Target, a bacterial nucleotidyltransferase (possibly one domain of it): MDAVHKVRSYTAGLAKAAFIQDDKTFDAVVRNLEIIGEAAKSVPDSIRAKAPGVEWKKIAGLRDILIHEYFGIDGEIVWDIVQHKLPSLETAVQRLLRELE
Starting binder, a 71-residue minibinder: SNDDDEKTLKLVLKVFADMIKVIKSMVGSNREVIRKLLEEMEDIVDKEGGSNPEIVEIFKKAISLMREALQ

The two are predicted to dock like this:
Amino acid sequence: MDAVHKVRSYTAGLAKAAFIQDDKTFDAVVRNLEIIGEAAKSVPDSIRAKAPGVEWKKIAGLRDILIHEYFGIDGEIVWDIVQHKLPSLETAVQRLLRELE
Amino acid sequence: SNDDDEKTLKLVLKVFADMIKVIKSMVGSNREVIRKLLEEMEDIVDKEGGSNPEIVEIFKKAISLMREALQ
Repeated sequence: MDAVHKVRSYTAGLAKAAFIQDDKTFDAVVRNLEIIGEAAKSVPDSIRAKAPGVEWKKIAGLRDILIHEYFGIDGEIVWDIVQHKLPSLETAVQRLLRELE
Repeated sequence: SNDDDEKTLKLVLKVFADMIKVIKSMVGSNREVIRKLLEEMEDIVDKEGGSNPEIVEIFKKAISLMREALQ
């Protein structure tokens, strides 16, 4: 691994630790992930069926994952959702919007 | 109808896209971007909610809860 990859990995680890230790921001993110999950659950099946490229079950399941954690919420899981799951979801949503326009 | 369903789907996708951007902006602590996104979502729901009062209510409640979570 070259020096550039080493610096990027170290910097990513610092951002994760800062996020997990920022209680106010962490709690707000968790709360908003629950809100988006509940909103997805409430969208009618007939509408969700028209967007099969969107992983509706995974979005709806965000609340269930967060609520059922024993001894609080795992910061590593929240960080992974924000850093990897949400950008993938955003890409799928944006692609479908372009196709509908 | 299919046309009404397509309009509803566009509304749903636009609001979800902005909700994702809100969450991403929280990690960056960009409060002004978040405020603008909340306003944008409210405007989308008001202008494009049309014949879908259930969807409008779902997203009005979600946006309100997101706004409260930022306080």

The site on the target is mostly helical and mostly greasy. Phe19, Ala28, Val29, Leu33, Ile35, Ile36, Ala39, Trp56, Val82, Leu86, Val93, Leu96, Leu97 and Leu100 offer hydrophobic surface, while Lys24, Arg31, Asn32, Glu38, Lys50 and Glu90 add charge and polarity among them. The binder meets this surface with its first and third helices. All structures here are computer models, and every binding outcome is a prediction scored from those models, not a measurement.

Each candidate below carries one or more mutations and is compared with the parent, the best design so far.

What happens when a large side chain in helix 1 shrinks while two in helix 3 change shape? The candidate combines p.Leu13Ala, p.Leu65Ile and p.Met66Phe. In the parent, here the starting design, Leu13 touches the target's Val93, Leu96 and Leu97, Leu65 reaches Ile35, and Met66 sits against Asn32 and Ile35.

Result: a predicted gain, so this candidate becomes the parent. Ala13 keeps only Leu97, Ile65 moves to Ala28 and Arg31, and Phe66 stays on Asn32. Elsewhere, the binder's Asp5 gains a salt bridge with the target's Lys50. The smaller residue 13 may let helix 1 settle better, but the three mutations are not separated.

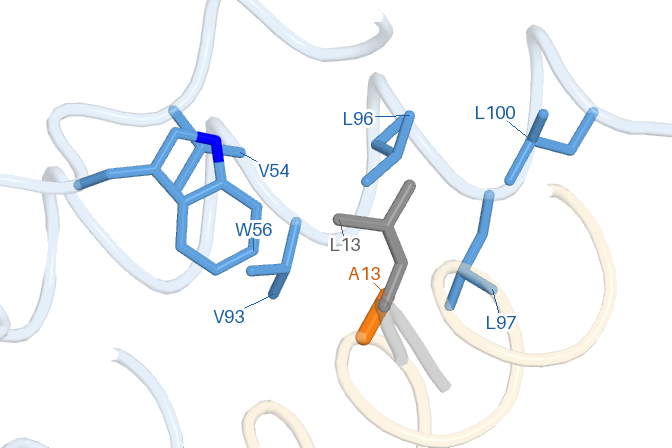
Close-up of p.Leu13Ala, with the old side chain in gray, the new one in orange and target residues including Val93, Leu96 and Leu97 in blue. Each close-up shows one of several predicted models, with close polar atoms joined by dashes; the text counts only contacts that most of the models share.

Does position 13 have room for a branched side chain? Here p.Ala13Ile is paired with p.Met26Tyr, near the other end of helix 1. Ala13 touches the target's Leu97; Met26 lies against Thr25, Ala28 and Val29.

Result: the candidate is predicted to bind far worse, and the parent stays. Ile13 gains contact with Val93, Leu96 and Leu100, yet Tyr26 keeps only Thr25, and the Asp5 salt bridge with Lys50 disappears. Extra bulk at 13 may shift the helix at the expense of its neighbors, though Tyr26 could share the blame.

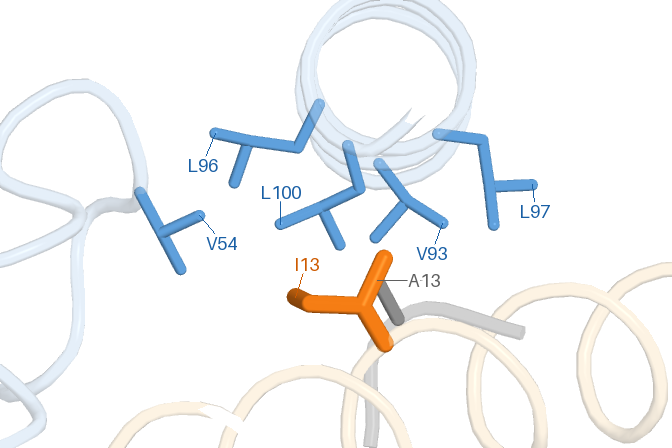
Close-up of p.Ala13Ile beside the target's Val93, Leu96, Leu97 and Leu100.

Can the polar residues at the start of helix 1 be exchanged? This candidate carries p.Asn2Glu, p.Lys10Tyr and p.Phe66Leu. Asn2 hydrogen-bonds to the target's Lys50, the Lys10 side chain hydrogen-bonds to the backbone of Leu100, and Phe66 covers Asn32.

Result: this one underperforms the parent in silico by a wide margin and is dropped. Glu2 and Leu66 are left with only marginal contact, while Tyr10 rests on Leu97 and Leu100 without the hydrogen bond. Losing polar partners at the helix start is a plausible cause, but the mutations came together.

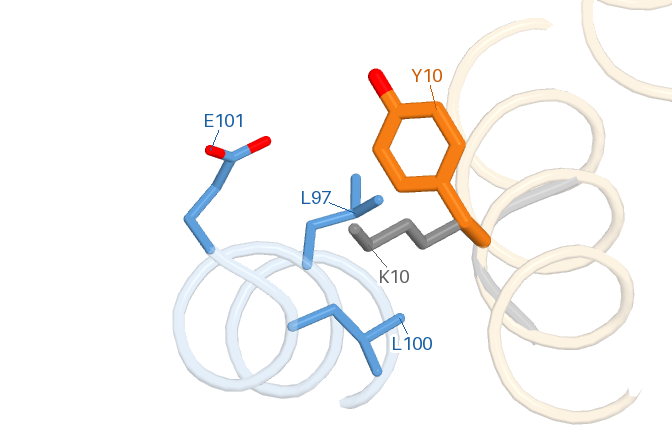
Close-up of p.Lys10Tyr near the target's Leu97 and Leu100.

Are the lysines of helix 1 needed, or would uncharged residues do? The mutations are p.Lys10Ala and p.Lys14Met, with p.Ile58Val in helix 3. Lys10 holds the backbone of the target's Leu100, Lys14 lies along Leu97, and Ile58 touches Glu38 and Ala39.

Result: the change is predicted to be strongly deleterious, and the parent is kept. The model gives no reliable placement for this candidate, so there are no new contacts to read. Removing two positive charges may matter, but nothing here isolates them from the trimmed Ile58.

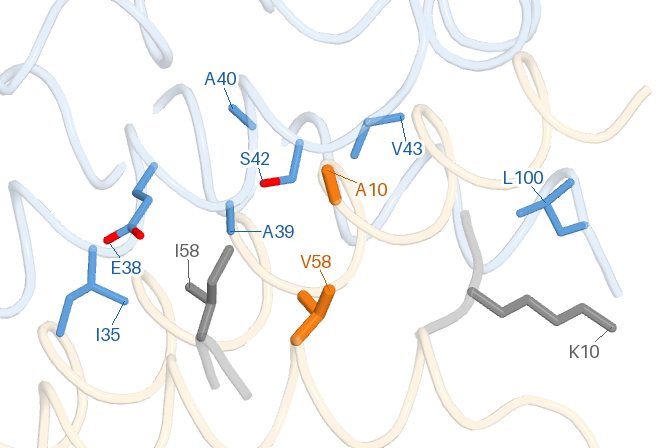
Close-up of p.Ile58Val and p.Lys10Ala, laid onto the parent's pose, near the target's Glu38, Ala39 and Leu100.

How much do small, conservative changes matter? The candidate has p.Asp5Glu, p.Thr8Ile and p.Phe66Tyr. Asp5 touches the target's Ile47 and forms a salt bridge with Lys50, Thr8 also meets Ile47, and Phe66 covers Asn32.

Result: a large predicted loss, leaving the parent in place. On paper little is missing: Glu5 keeps the salt bridge, Ile8 keeps Ile47, and Tyr66 even adds a hydrogen bond to Asn32. The contacts do not explain the drop.

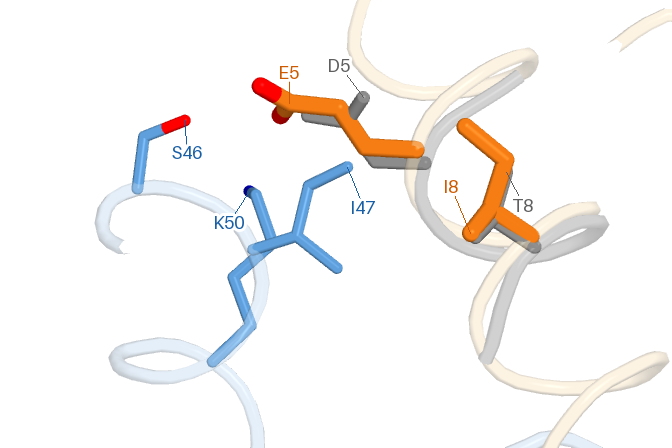
Close-up of p.Asp5Glu and p.Thr8Ile near the target's Ile47 and Lys50.

What if helix 3 loses a methyl group at one position and gains a larger side chain at another? The mutations are p.Ala62Gly and p.Ala69Leu. Ala62 touches the target's Ile35, and Ala69 has only slight contact with Lys24 and Ala28.

Result: the candidate is predicted to bind worse than the parent, which remains. Gly62 now has only faint contact with Asn32 and Ile35, while Leu69 reaches Lys24 and Thr25. A greasy leucine beside a charged lysine is a poor chemical match, which may contribute, but neither mutation is tested alone.

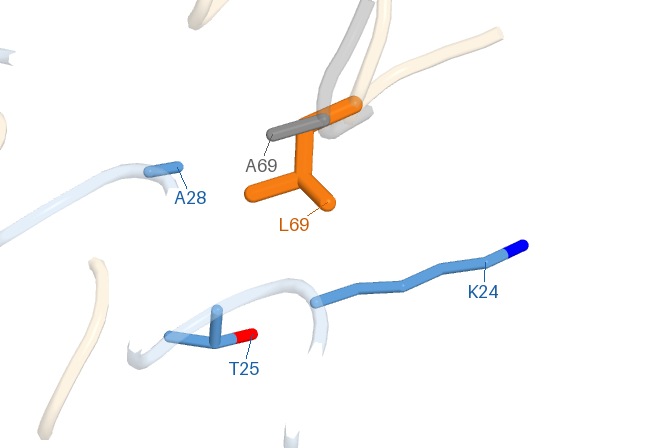
Close-up of p.Ala69Leu near the target's Lys24, Thr25 and Ala28.

Can larger or more flexible side chains fill in around the two helices? This candidate has p.Ala17Leu, p.Phe59Met and p.Ala62Gln. Ala17 just reaches the target's Val93, Phe59 sits on Ala39, and Ala62 touches Ile35.

Result: it falls far behind the parent in silico. Leu17 now meets Glu90 and Gln94, Met59 has no lasting contact with the target, and Gln62 still touches Ile35. Losing the aromatic ring from Ala39 is one likely contributor, though the three changes cannot be told apart.

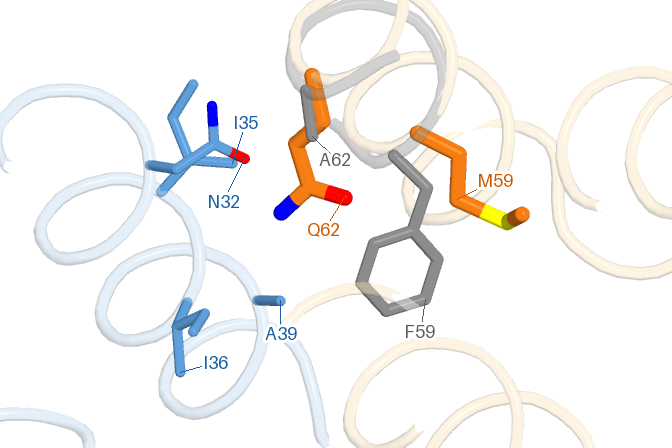
Close-up of p.Ala62Gln and p.Phe59Met near the target's Asn32, Ile35 and Ala39.

Does the middle of helix 1 accept a proline? p.Ala13Pro comes with p.Leu9Met. Leu9 is well buried against the target's Ile47, Ala51, Trp56 and Leu96, and Ala13 touches Leu97.

Result: predicted to be strongly deleterious; the parent is unchanged. The modelled complex is too uncertain to give contacts. Proline generally disrupts a helix when placed inside it, so Pro13 is a reasonable suspect, with the role of Met9 unresolved.

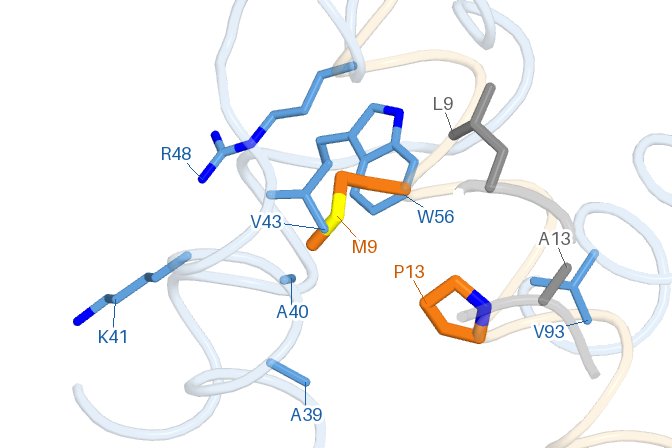
Close-up of p.Leu9Met and p.Ala13Pro, laid onto the parent's pose, near the target's Trp56 and Val93.

Is a greasier residue at position 8 useful against the target's Ile47? Here p.Thr8Ile is joined by p.Asn52Asp, in a loop. Thr8 already touches Ile47, while Asn52 makes no lasting contact with the target.

Result: a predicted loss, and the parent carries on. Ile8 still meets Ile47 and Asp52 still touches nothing, so the listed contacts give no reason for the decline.

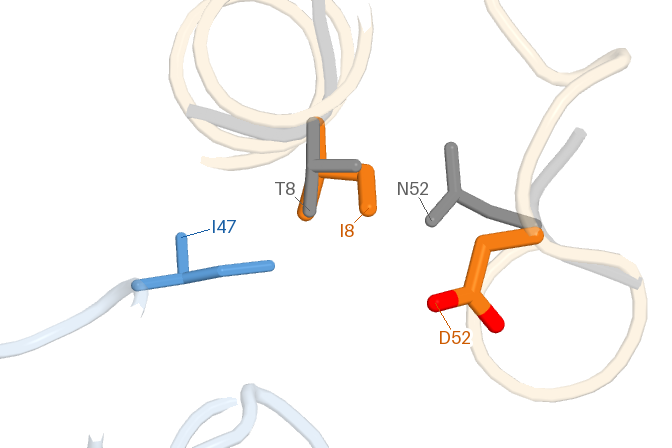
Close-up of p.Thr8Ile and p.Asn52Asp, with the target's Ile47.

What does arginine do in place of lysine when glycine sits next to it? The mutations are p.Lys61Arg and p.Ala62Gly. Lys61 touches the target's Ile35 and forms a salt bridge with Glu38, and Ala62 also meets Ile35.

Result: this candidate outperforms the parent in silico and replaces it. Arg61 keeps both the Ile35 contact and the salt bridge, and the backbone of Gly62 hydrogen-bonds to Asn32. With no side chain at 62, the backbone may come closer to the target. The share owed to each mutation is unknown.

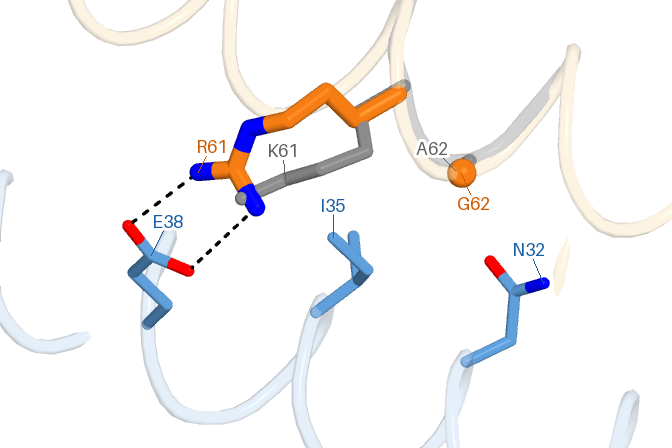
Close-up of p.Lys61Arg and p.Ala62Gly near the target's Asn32, Ile35 and Glu38.

Could a slimmer residue at 23 and a polar ring at 66 work? The candidate carries p.Ile23Val and p.Phe66His. In the new parent, Ile23 fills a greasy pocket formed by the target's Val29, Leu33, Val82 and Leu86, and Phe66 covers Asn32.

Result: it is predicted to bind worse, so the parent holds. Val23 loses Leu33 but touches Asn32, and His66 hydrogen-bonds to Asn32 and reaches Ala28. The Gly62 backbone hydrogen bond is gone. Valine's smaller size may leave the pocket less well filled, although His66 is also in play.

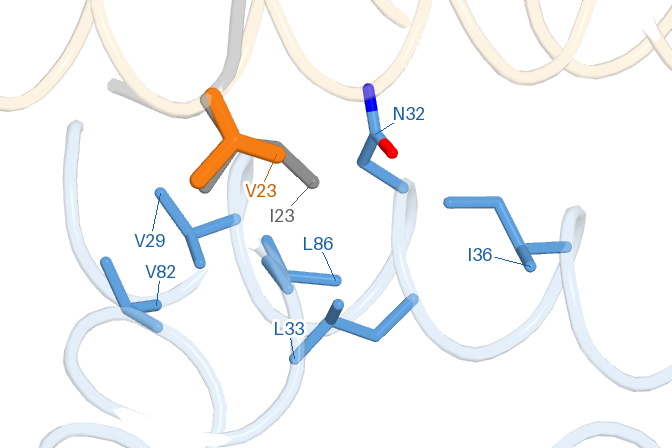
Close-up of p.Ile23Val near the target's Val29, Leu33, Val82 and Leu86.

Will helix 3 tolerate prolines? The two mutations are p.Ile58Pro and p.Glu68Pro. Ile58 touches the target's Ile35, Glu38 and Ala39; Glu68 is only loosely near Lys24 and Arg31.

Result: a large predicted loss, and no change of parent. Pro58 keeps Glu38 and Ala39 but not Ile35, Pro68 has no lasting contact, and Arg61 drops its contact with Ile35. Two prolines probably disturb the helix that presents these side chains.

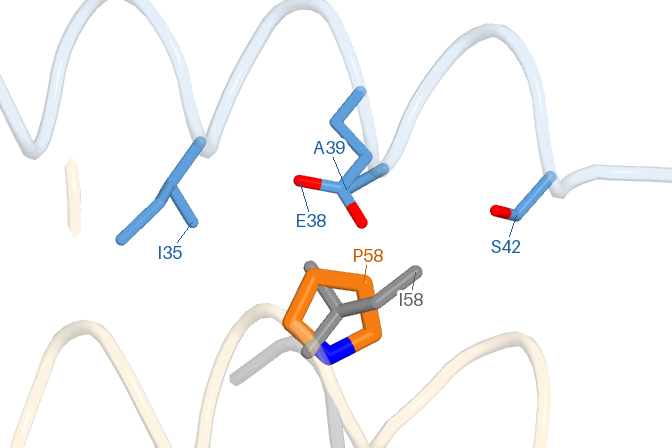
Close-up of p.Ile58Pro near the target's Ile35, Glu38 and Ala39.

Can a bigger ring at 66 make up for smaller residues in helix 1? This candidate combines p.Leu9Gly, p.Ile23Val and p.Phe66Trp. Leu9 covers the target's Ile47, Ala51, Trp56 and Leu96, Ile23 fills the pocket around Leu33 and Leu86, and Phe66 sits on Asn32.

Result: the candidate underperforms the parent in silico. Trp66 extends to Ala28 and Val29, but Gly9 leaves almost nothing on the target, Val23 loses Leu33, and Asn2 and Asp5 both let go of Lys50. The missing bulk at 9 is a likely factor, though not an isolated one.

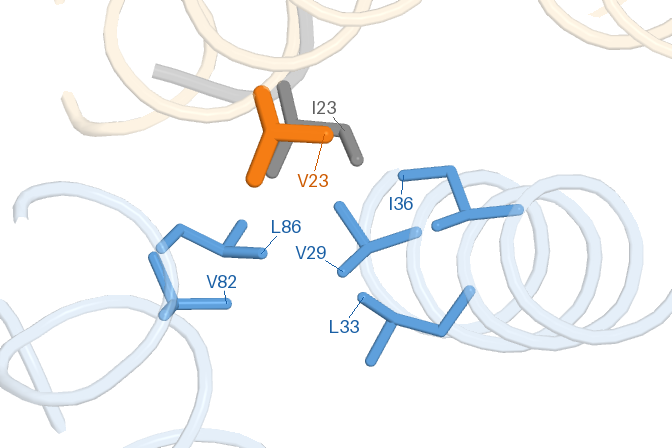
Close-up of p.Ile23Val near the target's Val29, Leu33, Val82 and Leu86.

What if an aromatic ring replaces the polar residue facing the target's Lys50? p.Asn2Phe arrives with p.Ile23Val and p.Gly62Ser. Asn2 hydrogen-bonds to Lys50, Ile23 fills its pocket, and the Gly62 backbone hydrogen-bonds to Asn32.

Result: predicted to be deleterious, so the parent stays. Phe2 touches Lys50 without a hydrogen bond, and Val23 again loses Leu33. Ser62 hydrogen-bonds to Asn32 and meets Ile35, while Ile58 and Arg61 both lose Ile35. The lost polar link to Lys50 may count, but so may the other two changes.

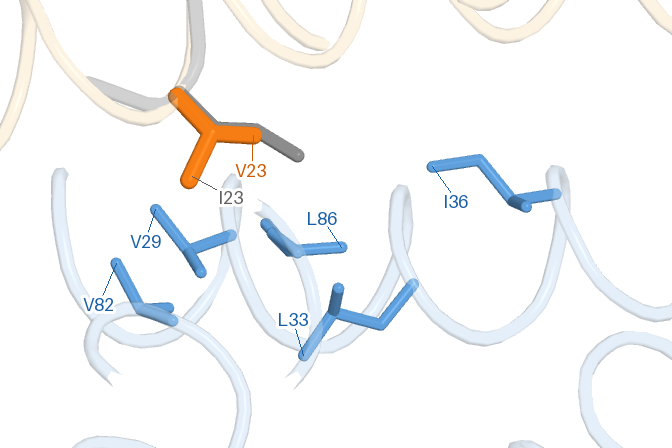
Close-up of p.Ile23Val beside the target's Val29, Leu33, Val82 and Leu86.

Can position 13 go smaller still? The mutations are p.Ala13Gly, p.Ile23Val and p.Ile65Leu. Ala13 touches the target's Val93 and Leu97, Ile23 occupies the Leu33 pocket, and Ile65 spans Ala28, Arg31 and Ile35.

Result: the prediction is a loss against the parent. Gly13 has only weak contact left, Val23 misses Leu33, and Leu65 holds on to Arg31 alone. Less hydrophobic cover fits the outcome, and glycine also makes a helix more flexible, but the cause cannot be pinned to one position.

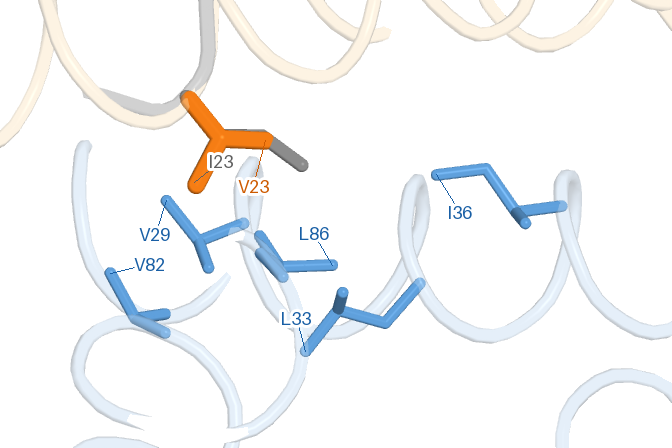
Close-up of p.Ile23Val with the target's Val29, Leu33, Val82 and Leu86.

Does position 23 care about shape if size is preserved? This candidate has p.Ile23Leu along with p.Asn2Gln. Ile23 touches the target's Val29, Leu33, Val82 and Leu86, and Asn2 hydrogen-bonds to Lys50.

Result: the pair is predicted to be neutral, and the parent is retained. Gln2 keeps the hydrogen bond to Lys50, and Leu23 still meets Val29 and Leu86, though not Leu33 or Val82. Both swaps preserve the chemical character of the original residue, which may be why little changes.

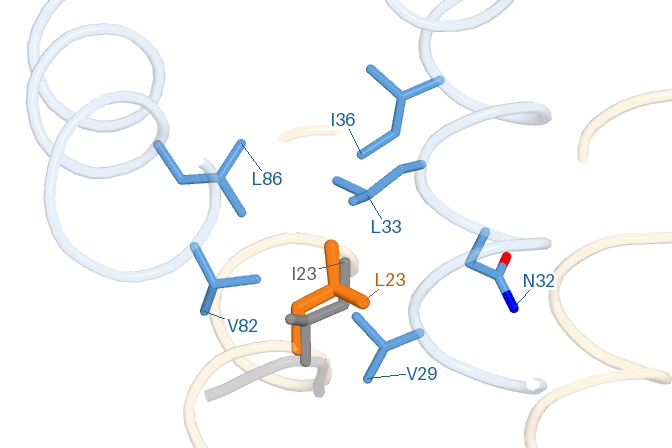
Close-up of p.Ile23Leu near the target's Val29, Leu33, Val82 and Leu86.

How does a long, charged side chain fare at position 13? p.Ala13Arg is combined with p.Gln71His, at the end of the chain. Ala13 touches the target's Val93 and Leu97, and the Gln71 backbone hydrogen-bonds to Lys24.

Result: the candidate is predicted to bind far worse, and the parent is kept. Its pose is too uncertain to show what replaces the old contacts. Placing a large positive charge against greasy Val93 and Leu97 is a plausible problem, with His71 as a possible second one.

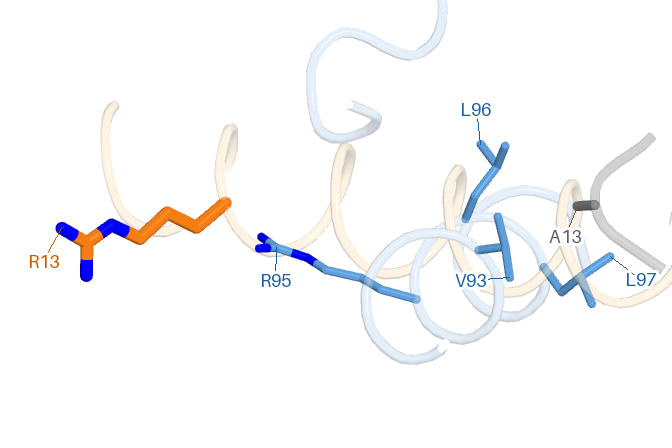
Close-up of p.Ala13Arg, laid onto the parent's pose, near the target's Val93, Leu96 and Leu97.

Can the aromatic ring move along helix 1? Here p.Phe16Leu and p.Met19Phe occur with p.Met26Asp. Phe16 covers the target's Ile36, Ala39, Ala40 and Val93, Met19 meets Asn32, Ile35 and Ile36, and Met26 touches Thr25 and Ala28.

Result: a large predicted loss; the parent survives. Leu16 gives up Ala39 and Ala40, Phe19 trades Ile35 for Leu33, and Asp26 has no lasting contact. A charged residue suits this greasy stretch poorly, and that may add to the loss of the ring at 16.

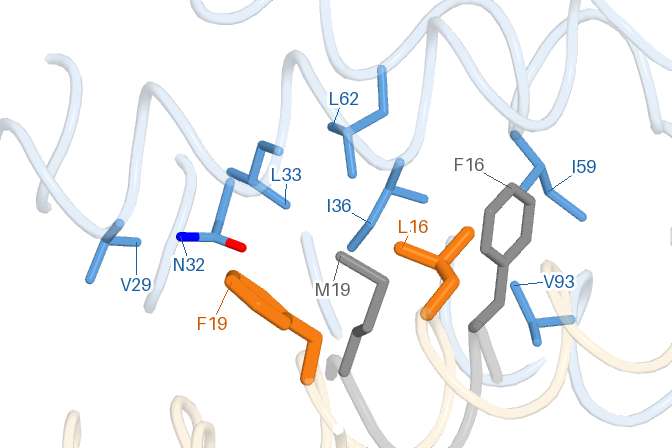
Close-up of p.Phe16Leu and p.Met19Phe near the target's Asn32, Leu33, Ile36 and Val93.

The best design overall is therefore the parent set by the Arg61 and Gly62 candidate. It differs from the start by p.Leu13Ala, p.Lys61Arg, p.Ala62Gly, p.Leu65Ile and p.Met66Phe, and it is predicted to bind better than the starting design.

Final binder: SNDDDEKTLKLVAKVFADMIKVIKSMVGSNREVIRKLLEEMEDIVDKEGGSNPEIVEIFKRGISIFREALQ

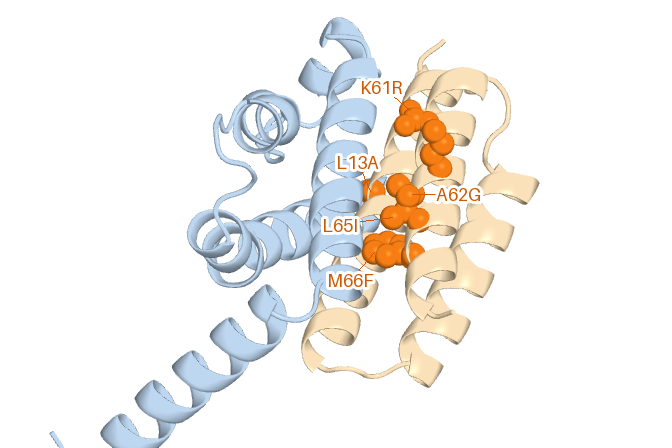
The whole final complex, with the target in pale blue, the binder in pale orange and the side chains that differ from the start as orange spheres.

What does this target want from a binder? The predictions favor a greasy face on helix 1. Leu9 covers Ile47, Ala51, Trp56 and Leu96, Phe16 covers Ile36 and Ala39, and Ile23 fills the pocket near Leu33. Position 23 seems to want the bulk of isoleucine or leucine: valine appears only in losing candidates, though never alone. Position 13 favors alanine. Isoleucine, arginine, proline and glycine all accompany losses there, each with other mutations present.

Around that core, polar partners look worth keeping. Asparagine or glutamine at position 2 can hydrogen-bond to Lys50, Asp5 pairs with the same lysine, and Lys10 lies by Leu100. In helix 3, Arg61 pairs with Glu38, and Phe59 and Ile58 cover Ala39. Glycine at 62 does well beside Arg61 but sits in a losing candidate beside Leu69, so its value may depend on context. Phenylalanine is the favored residue at 66, where leucine, tyrosine, histidine and tryptophan appear only in losing combinations.

The predictions advise against prolines within the helices, charge against the greasy surface, and extra bulk at position 13. They also carry a caution: a candidate can keep or gain contacts and still be predicted to bind worse, as those with Ile8 show. Because nearly every lesson here comes from mutations made together, single mutations would be the clearest next test.